# Side-chain preferences at a minibinder interface with a prolyl isomerase

The target is a peptidyl-prolyl cis-trans isomerase from Betaproteobacteria, an enzyme that interconverts the isomers of peptide bonds preceding proline. Its binding site is built largely from strands and loops, and is approached here by a three-helix minibinder of 65 residues.

Target sequence: MKRLLLALGSAALLATAPAFAQSAATHPVVQLKTTQGDIRVELYPEKAPKTVANFLDYVKAGQYNGTIFHRVIKGFMIQGGGYKTNFDEKPTRAPIPLESKNGLKNATGTIAMARTSDPNSATAQFFINTVDNAGLDYPNPDGNGYAVFGKVVSGLDVVKKIEATPTTVRGPMRDVPEKPIVIESATIVSK

Starting binder: MSEMERRLRELLEIVEAYESSESGNDNRHPMVNAFFALQKEARKNGASDEVKRILRELYERLIVQ

Structure prediction before any mutation:
């Protein structure tokens, strides 16, 4: 008769759907117009909010215009956004904190921030993974990892073309494309 | 020294020889792959302090540069 046991427990477990902090996440898309073709990258502000904001601020300021892919390693990644065609380094804003614990992997076609061995030293330079680089994922390689903040959604063939370019040594720099590969512009594509 | 430490020292020697070379075009990828493989193995087995130090040096030379 006193079988009121039915109503317990269940209401105490508020469900799972609210665990998704459903922000109004639009995924910005940036187009890199290069001398080898166009690359479009989709960015993930919900995964790397400071990194995406920093990257977009540089795009809006024209920072990447006239920079090169100065370090290209076939079977690894292509890196750019720091140097002009004369190999002068463009001035940057303050570095950002590392956002490598966001669950994103350095998989083929992902974009991540370059940095020194100081994990909080990323500024403007970025790289695009041309293979799956699990050795860059937190806590690798140095206990910190590399912060993925987006992926190529168009022009992965352009990325692979850049990856395959002949490279040489230029002064203290290795893995430098023999013919400059220029980011002519970087722009936010509303769609 | 451990087998892991020996292999890491061998890789470091290969990297040093590569760095004294004028050709940058075609040989870094195998060294990066070897580093990632050894790093993965060291992580599975709990690396000694010396293994960690050599891994850090290889990271500085192969990845950061």
């Amino acid at each position: 008769m006193k079988r009121l046991l039915l109503a317990l427990g269940s209401a105490a477990l508020l469900a799972t759907a609210p665990a998704f902090a459903q922000s109004a996440a639009t995924h910005p898309v940036v187009q890199l117009k290069t001398t080898q073709g166009d690359i479009r990258v989709e960015l993930y502000p919900e995964k790397a909010p400071k990194t995406v904001a920093n990257f977009l601020d540089y795009v809006k300021a024209g920072q990447y215009n006239g920079t090169i892919f100065h370090r290209v390693i076939k079977g690894f990644m292509i890196q750019g956004g720091g140097y002009k065609t004369n190999f002068d380094e463009k001035p940057t804003r303050a570095p950002i904190p590392l956002e490598s614990k966001n669950g994103l992997k350095n998989a083929t076609g992902t974009i991540a921030m370059a940095r020194t061995s100081d994990p909080n030293s990323a500024t403007a330079q970025f790289f695009i993974n041309t293979v799956d680089n699990a050795g860059l994922d937190y806590p690798n390689p140095d206990g910190n990892g590399y912060a993925v903040f987006g992926k190529v959604v168009s022009g992965l063939d352009v990325v692979k073309k850049i990856e395959a370019t002949p490279t040489t040594v230029r002064g203290p720099m290795r893995d430098v494309p023999e013919k400059p590969i220029v980011i002519e512009s970087a722009t936010i594509v509303s769609k | 020294m451990s087998e892991m430490e020996r292999r890491l020292r061998e890789l470091l020697e290969i990297v040093e020889a590569y760095e004294s070379s004028e050709s940058g075009n075609d040989n870094r990828h195998p060294m990066v792959n070897a580093f990632f493989a050894l790093q993965k193995e060291a992580r599975k087995n709990g690396a000694s302090d010396e293994v960690k130090r050599i891994l850090r040096e290889l990271y500085e030379r192969l990845i950061v540069q």

The site has a nonpolar region around Ile73, Phe76 and Leu136, a mixed surface formed by Ser117, Pro141, Asp142 and Tyr146, and charged residues including Arg71, Arg174 and Asp175. Throughout, residues numbered above 65 are the target's and the rest are the binder's. All structures and effects on binding are computed by a model, and none is measured. Each design is made from the running best and compared with it.

## Helix 3 and the surface around Tyr146

The first design has tryptophan in place of Tyr59 and threonine in place of Ile63, and predicted binding is weaker. Tyr59 hydrogen-bonds to the target's Arg115, Asp142 and Tyr146, whereas the bulkier tryptophan only rests against Ser117 and Asp142. Threonine keeps the backbone hydrogen bond to Arg71 but loses isoleucine's packing against Phe76 and Tyr146. The binder also shifts position, and the starting design remains the running best.

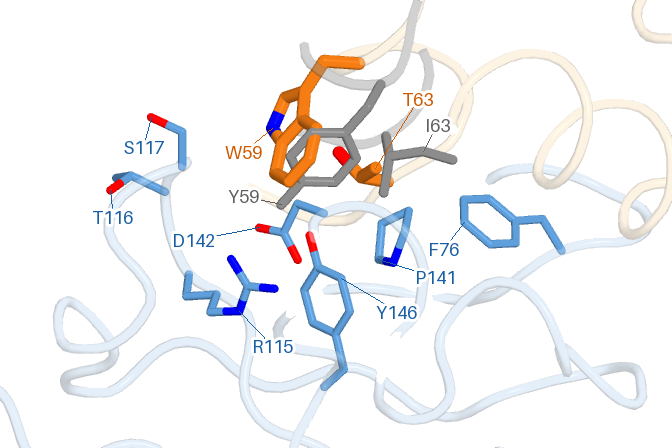
Tryptophan in place of Tyr59 and threonine in place of Ile63 near Phe76, Asp142 and Tyr146, with old side chains gray, new ones orange and target residues blue. These views use one predicted model apiece and draw its polar contacts as dashes; the description keeps to bonds found in a majority of the models.

Serine in place of Asn25, with phenylalanine in place of Tyr59, is favored by the calculation and becomes the running best. Serine gives up asparagine's contact with Thr167. Phenylalanine loses the hydroxyl's hydrogen bonds but still packs against Ser117, Pro141, Asp142 and Tyr146. The ring may therefore matter more than the hydroxyl, although the lost contacts do not explain the gain.

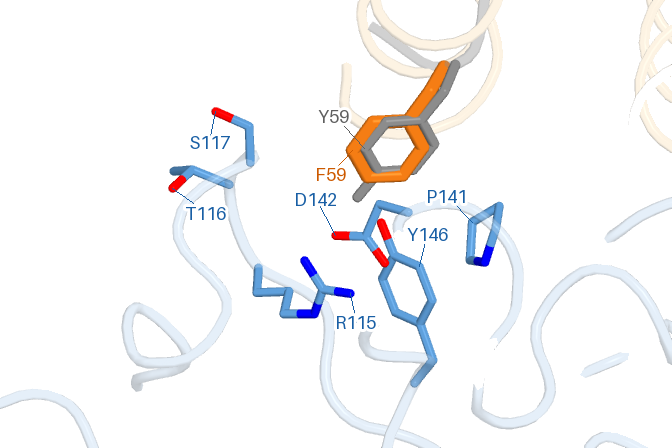
Phenylalanine in place of Tyr59, among Ser117, Pro141, Asp142 and Tyr146.

## Contacts along the strands and neighboring loops

With glycine in place of Tyr18, tryptophan in place of His29 and glutamate in place of Ile63, predicted binding is much weaker. The model finds no reliable placement for the binder, so new contacts cannot be read. The edits remove a ring that lies against Arg174, enlarge the residue beside Gly75, and put a charge where isoleucine meets Phe76 and Tyr146. Any could be responsible, and none is kept.

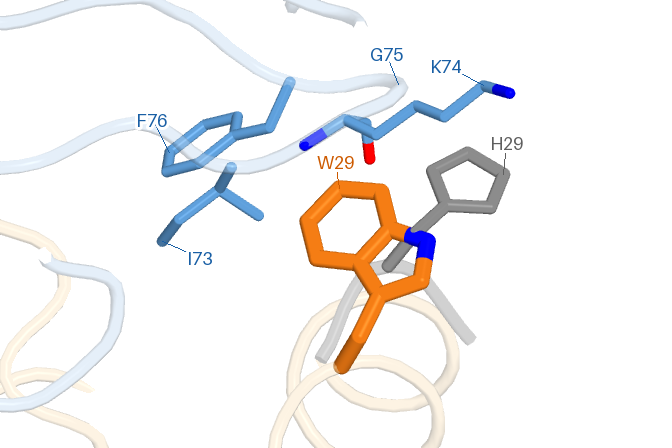
Tryptophan in place of His29, beside Lys74 and Gly75.

The predicted effect of asparagine in place of Arg28 and isoleucine in place of Val64 is negative, and both are dropped. Arg28 lies near the like charges of Arg71 and Arg174, but it also packs on Ile73 and forms a salt bridge with Asp175. Asparagine makes no lasting contact. Isoleucine meets Thr116 and Ser117 as valine does, while Phe59 loses touch with Ser117. The arginine's attractions may outweigh its repulsions.

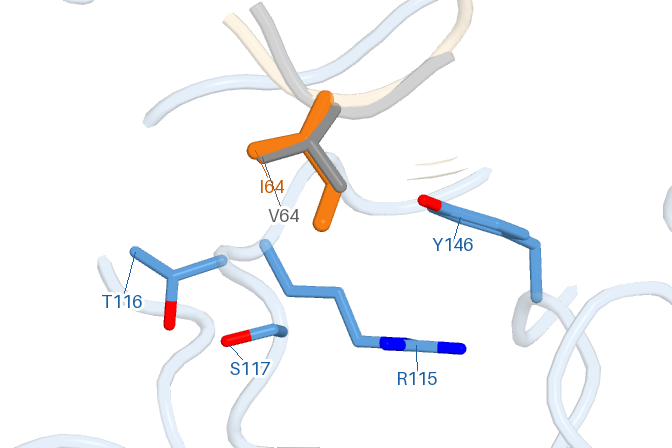
Isoleucine in place of Val64, near Thr116 and Ser117.

A design with leucine in place of His29 and histidine in place of Phe36 is strongly disfavored by the calculation and set aside. Its position on the target is uncertain. Leucine cannot reproduce histidine's hydrogen bond to the Gly75 backbone, and the more polar ring at 36 plausibly suits Phe76, Gly135 and Leu136 less well than phenylalanine.

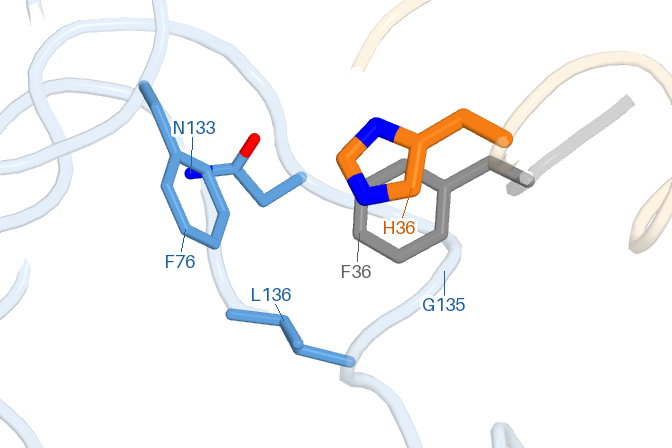
Histidine in place of Phe36, near Phe76, Gly135 and Leu136.

## Helix 1 at Arg174, and helix 3 at Arg71

Glutamate in place of Tyr18, glutamate in place of Pro30 and histidine in place of Arg56 together make predicted binding stronger, giving a new running best. Glu18 retains the backbone hydrogen bond to Arg174 and trades tyrosine's packing, and its hydrogen bond to Asp175, for a salt bridge with that arginine. His29 gains a hydrogen bond to the Lys74 backbone. Position 56 only grazes the target and position 30 has no stable contact, though removing proline may steady helix 2. Charge pairing is an appealing explanation, but it is not isolated.

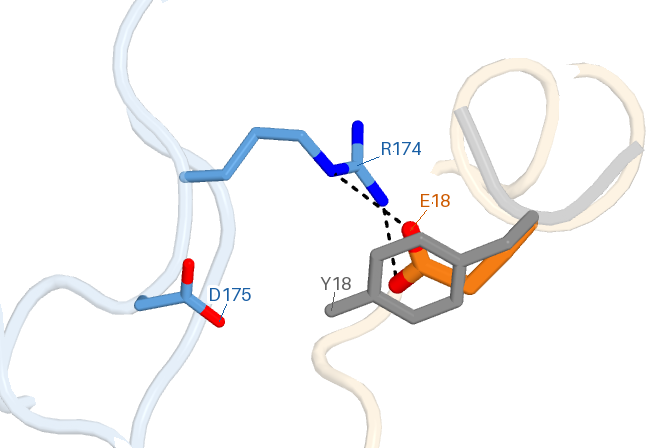
Glutamate in place of Tyr18, with Arg174 and Asp175.

For valine in place of Glu18 and serine in place of Glu19, the predicted effect is negative. The salt bridge disappears along with both positions' backbone hydrogen bonds to Arg174, and His29 parts from Lys74. Acidic side chains may help hold this end of helix 1 against the arginine, and both glutamates stay.

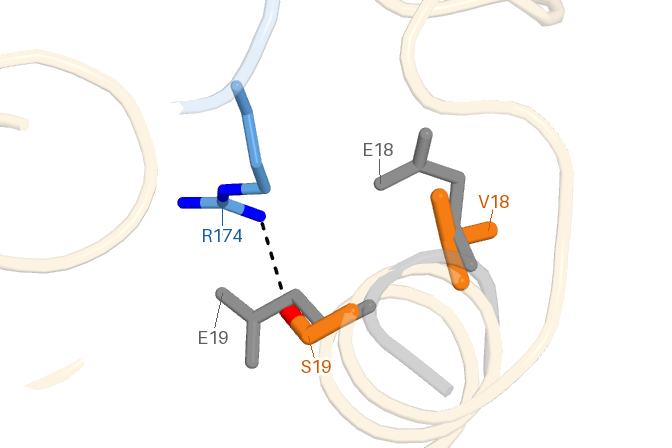
Valine in place of Glu18 and serine in place of Glu19, near Arg174.

Predicted binding is far weaker with tyrosine in place of Phe59 and phenylalanine in place of Leu62, and no dependable arrangement of the complex emerges. The starting design accommodates tyrosine at 59, which casts suspicion on the larger residue at 62, where the backbone bonds to Arg71. The edits are not tested apart, and neither is retained.

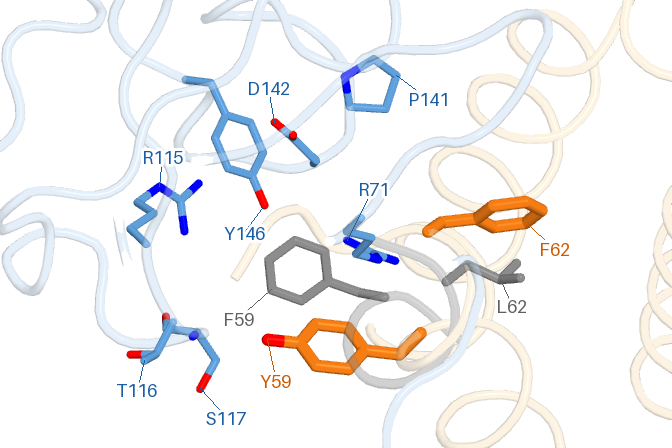
Tyrosine in place of Phe59 and phenylalanine in place of Leu62, with Arg71, Asp142 and Tyr146.

## Helix 2 and the surface around Phe76

The calculation favors isoleucine in place of Val32 combined with phenylalanine in place of Asn33, and this design becomes the running best. Valine reaches only Phe76, while the longer isoleucine also meets Ile73. Phenylalanine packs on Val131 from a position that previously had no stable contact. Both edits plausibly help by burying more nonpolar surface.

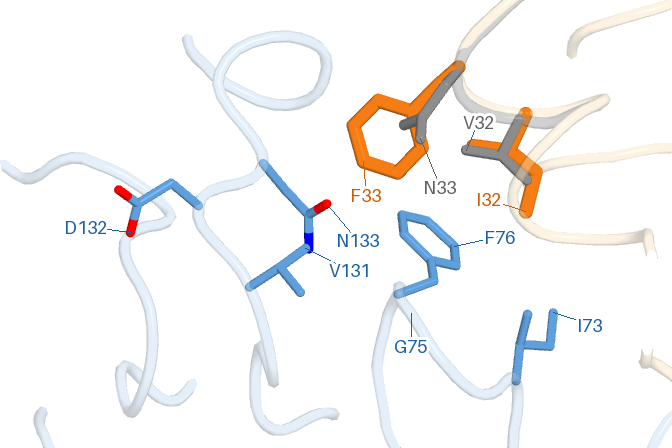
Isoleucine in place of Val32 and phenylalanine in place of Asn33, near Ile73, Phe76 and Val131.

Asparagine in place of Ile32, with leucine in place of Phe35, has a large negative predicted effect and is discarded. The polar asparagine leaves Ile73 and scarcely reaches Phe76, and leucine fails to maintain the ring's contact with Pro141. The Glu18 salt bridge, the His29 bond to Lys74 and the packing of Phe33 also go, suggesting that helix 2 helps seat the wider interface.

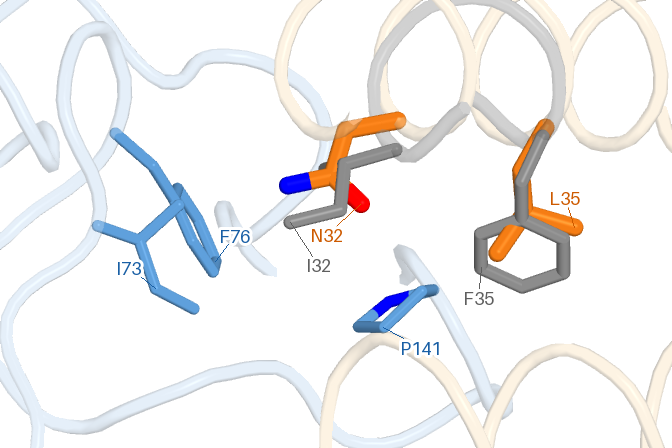
Asparagine in place of Ile32 and leucine in place of Phe35, with Ile73, Phe76 and Pro141.

## The binder's loops and adjoining helices

Predicted binding is essentially unchanged by glutamate in place of Ser20 and alanine in place of Val64, so the running best stands. Neither residue at 20 engages the target. Alanine keeps Thr116 but loses Ser117, against which the binder's Glu60 now packs, perhaps in compensation.

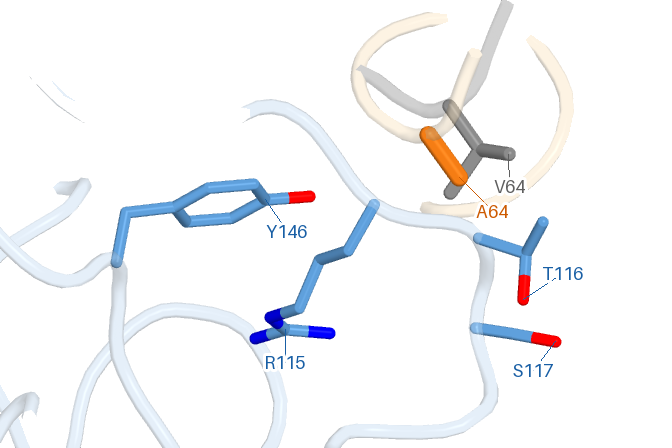
Alanine in place of Val64, beside Thr116 and Ser117.

With glutamate in place of Asp26 and glycine in place of His29, the predicted effect is about neutral, and the edits are not adopted. Position 26 stays out of contact. Glycine loses the bond to Lys74 and the packing on Gly75, and Phe33 leaves Val131, but Phe36 and Gln39 gain contacts with the target's Asn133 and Asn140. Histidine thus appears dispensable in this setting.

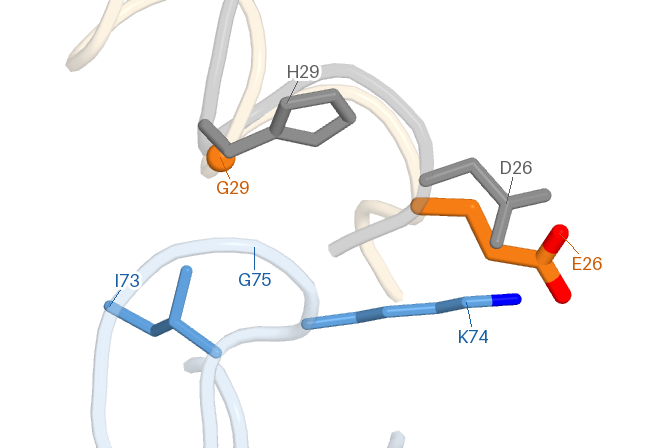
Glutamate in place of Asp26 and glycine in place of His29, near Ile73, Lys74 and Gly75.

Leucine in place of Met4, paired with alanine in place of Val64, is neither favored nor disfavored, and the running best is retained. Position 4 makes no lasting contact. Alanine again touches only Thr116, while the backbone of Gln65 gains a hydrogen bond to the target's Gln79. Valine's extra bulk seems to contribute little.

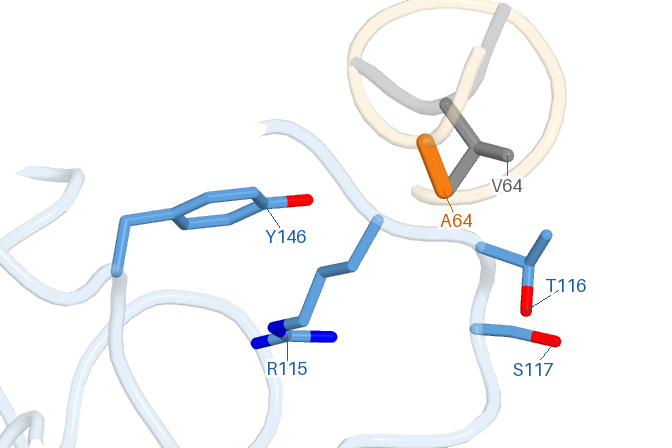
Alanine in place of Val64, with Arg115, Thr116, Ser117 and Tyr146.

## Side chains facing Pro141 and Tyr146

Tryptophan in place of Phe36 and threonine in place of Phe59 make predicted binding much weaker, and both are rejected. Tryptophan keeps the same partners, Phe76, Gly135 and Leu136, but threonine retains only Pro141, losing Ser117, Asp142 and Tyr146. Phe33 and Phe35 also lose their packing. Removing the ring at 59 is the more evident cause, though the larger ring at 36 could displace its neighbors.

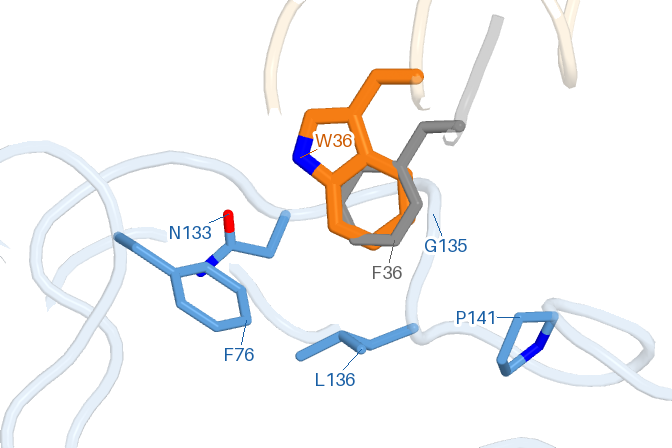
Tryptophan in place of Phe36, near Phe76, Gly135 and Leu136.

The calculation strongly disfavors alanine in place of Ser25 together with alanine in place of Phe35, leaving the running best unchanged. Neither residue at 25 holds a contact, whereas shortening Phe35 removes its packing on Pro141. Aromatic rings stack well against proline, so this loss is the likelier cause.

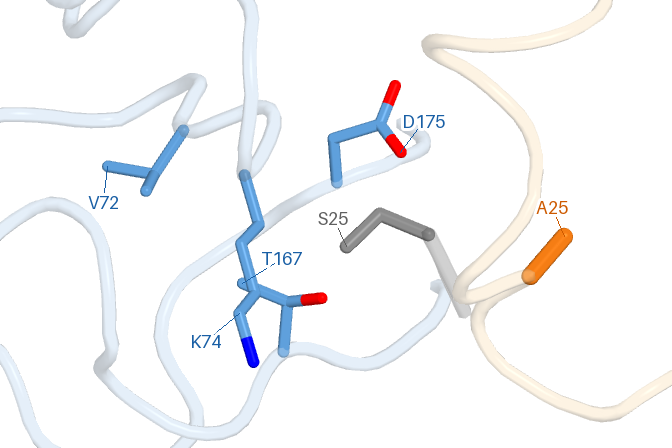
Alanine in place of Ser25, near Lys74, Thr167 and Asp175.

Valine in place of Glu18, glycine in place of Ser25 and asparagine in place of Ile63 have a strongly negative predicted effect and are not kept. The binder cannot be placed reliably. Valine cannot form the salt bridge with Arg174, asparagine is a polar substitute for isoleucine against Tyr146, and glycine may loosen the loop. Their shares cannot be separated.

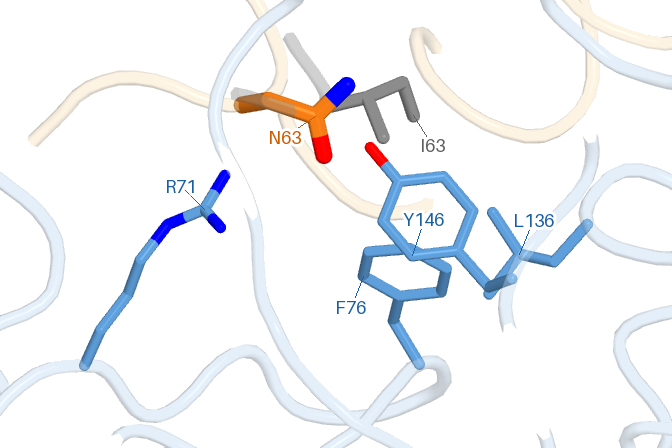
Asparagine in place of Ile63, laid onto the earlier design's pose, with Arg71, Phe76 and Tyr146.

## What the target wants from a binder

The best design overall carries Glu18, Ser25, Glu30, Ile32, Phe33, His56 and Phe59. Its predicted binding is much stronger than that of the starting design, and its interface is modelled with confidence.

Final binder: MSEMERRLRELLEIVEAEESSESGSDNRHEMIFAFFALQKEARKNGASDEVKRILHELFERLIVQ

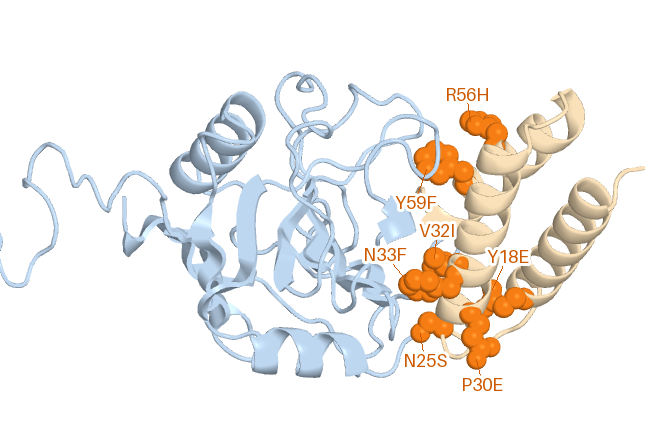
The final complex, with the target pale blue, the binder pale orange and side chains that differ from the start as orange spheres.

Because the edits come in groups, individual preferences remain inferences. The predictions favor a nonpolar face on helix 2, with isoleucine at 32 against the target's Ile73 and Phe76, and phenylalanines at 33, 35 and 36 against Val131, Pro141 and the Phe76–Leu136 surface, respectively. On helix 3 they favor phenylalanine at 59 and isoleucine at 63, both meeting Tyr146, while the backbone at 62 and 63 bonds to Arg71. Among charged residues, they favor glutamates at 18 and 19 beside Arg174, and arginine at 28 paired with Asp175.

The calculation tolerates alanine at 64, glycine at 29, and the edits tried at 4, 20 and 26. It disfavors designs with polar residues at 32, 36 or 63, smaller side chains at 35, tryptophan or threonine at 59, or valine at 18. Tryptophan or leucine at 29, tryptophan at 36 and phenylalanine at 62 also call for caution, since each appears only in a design with much weaker predicted binding.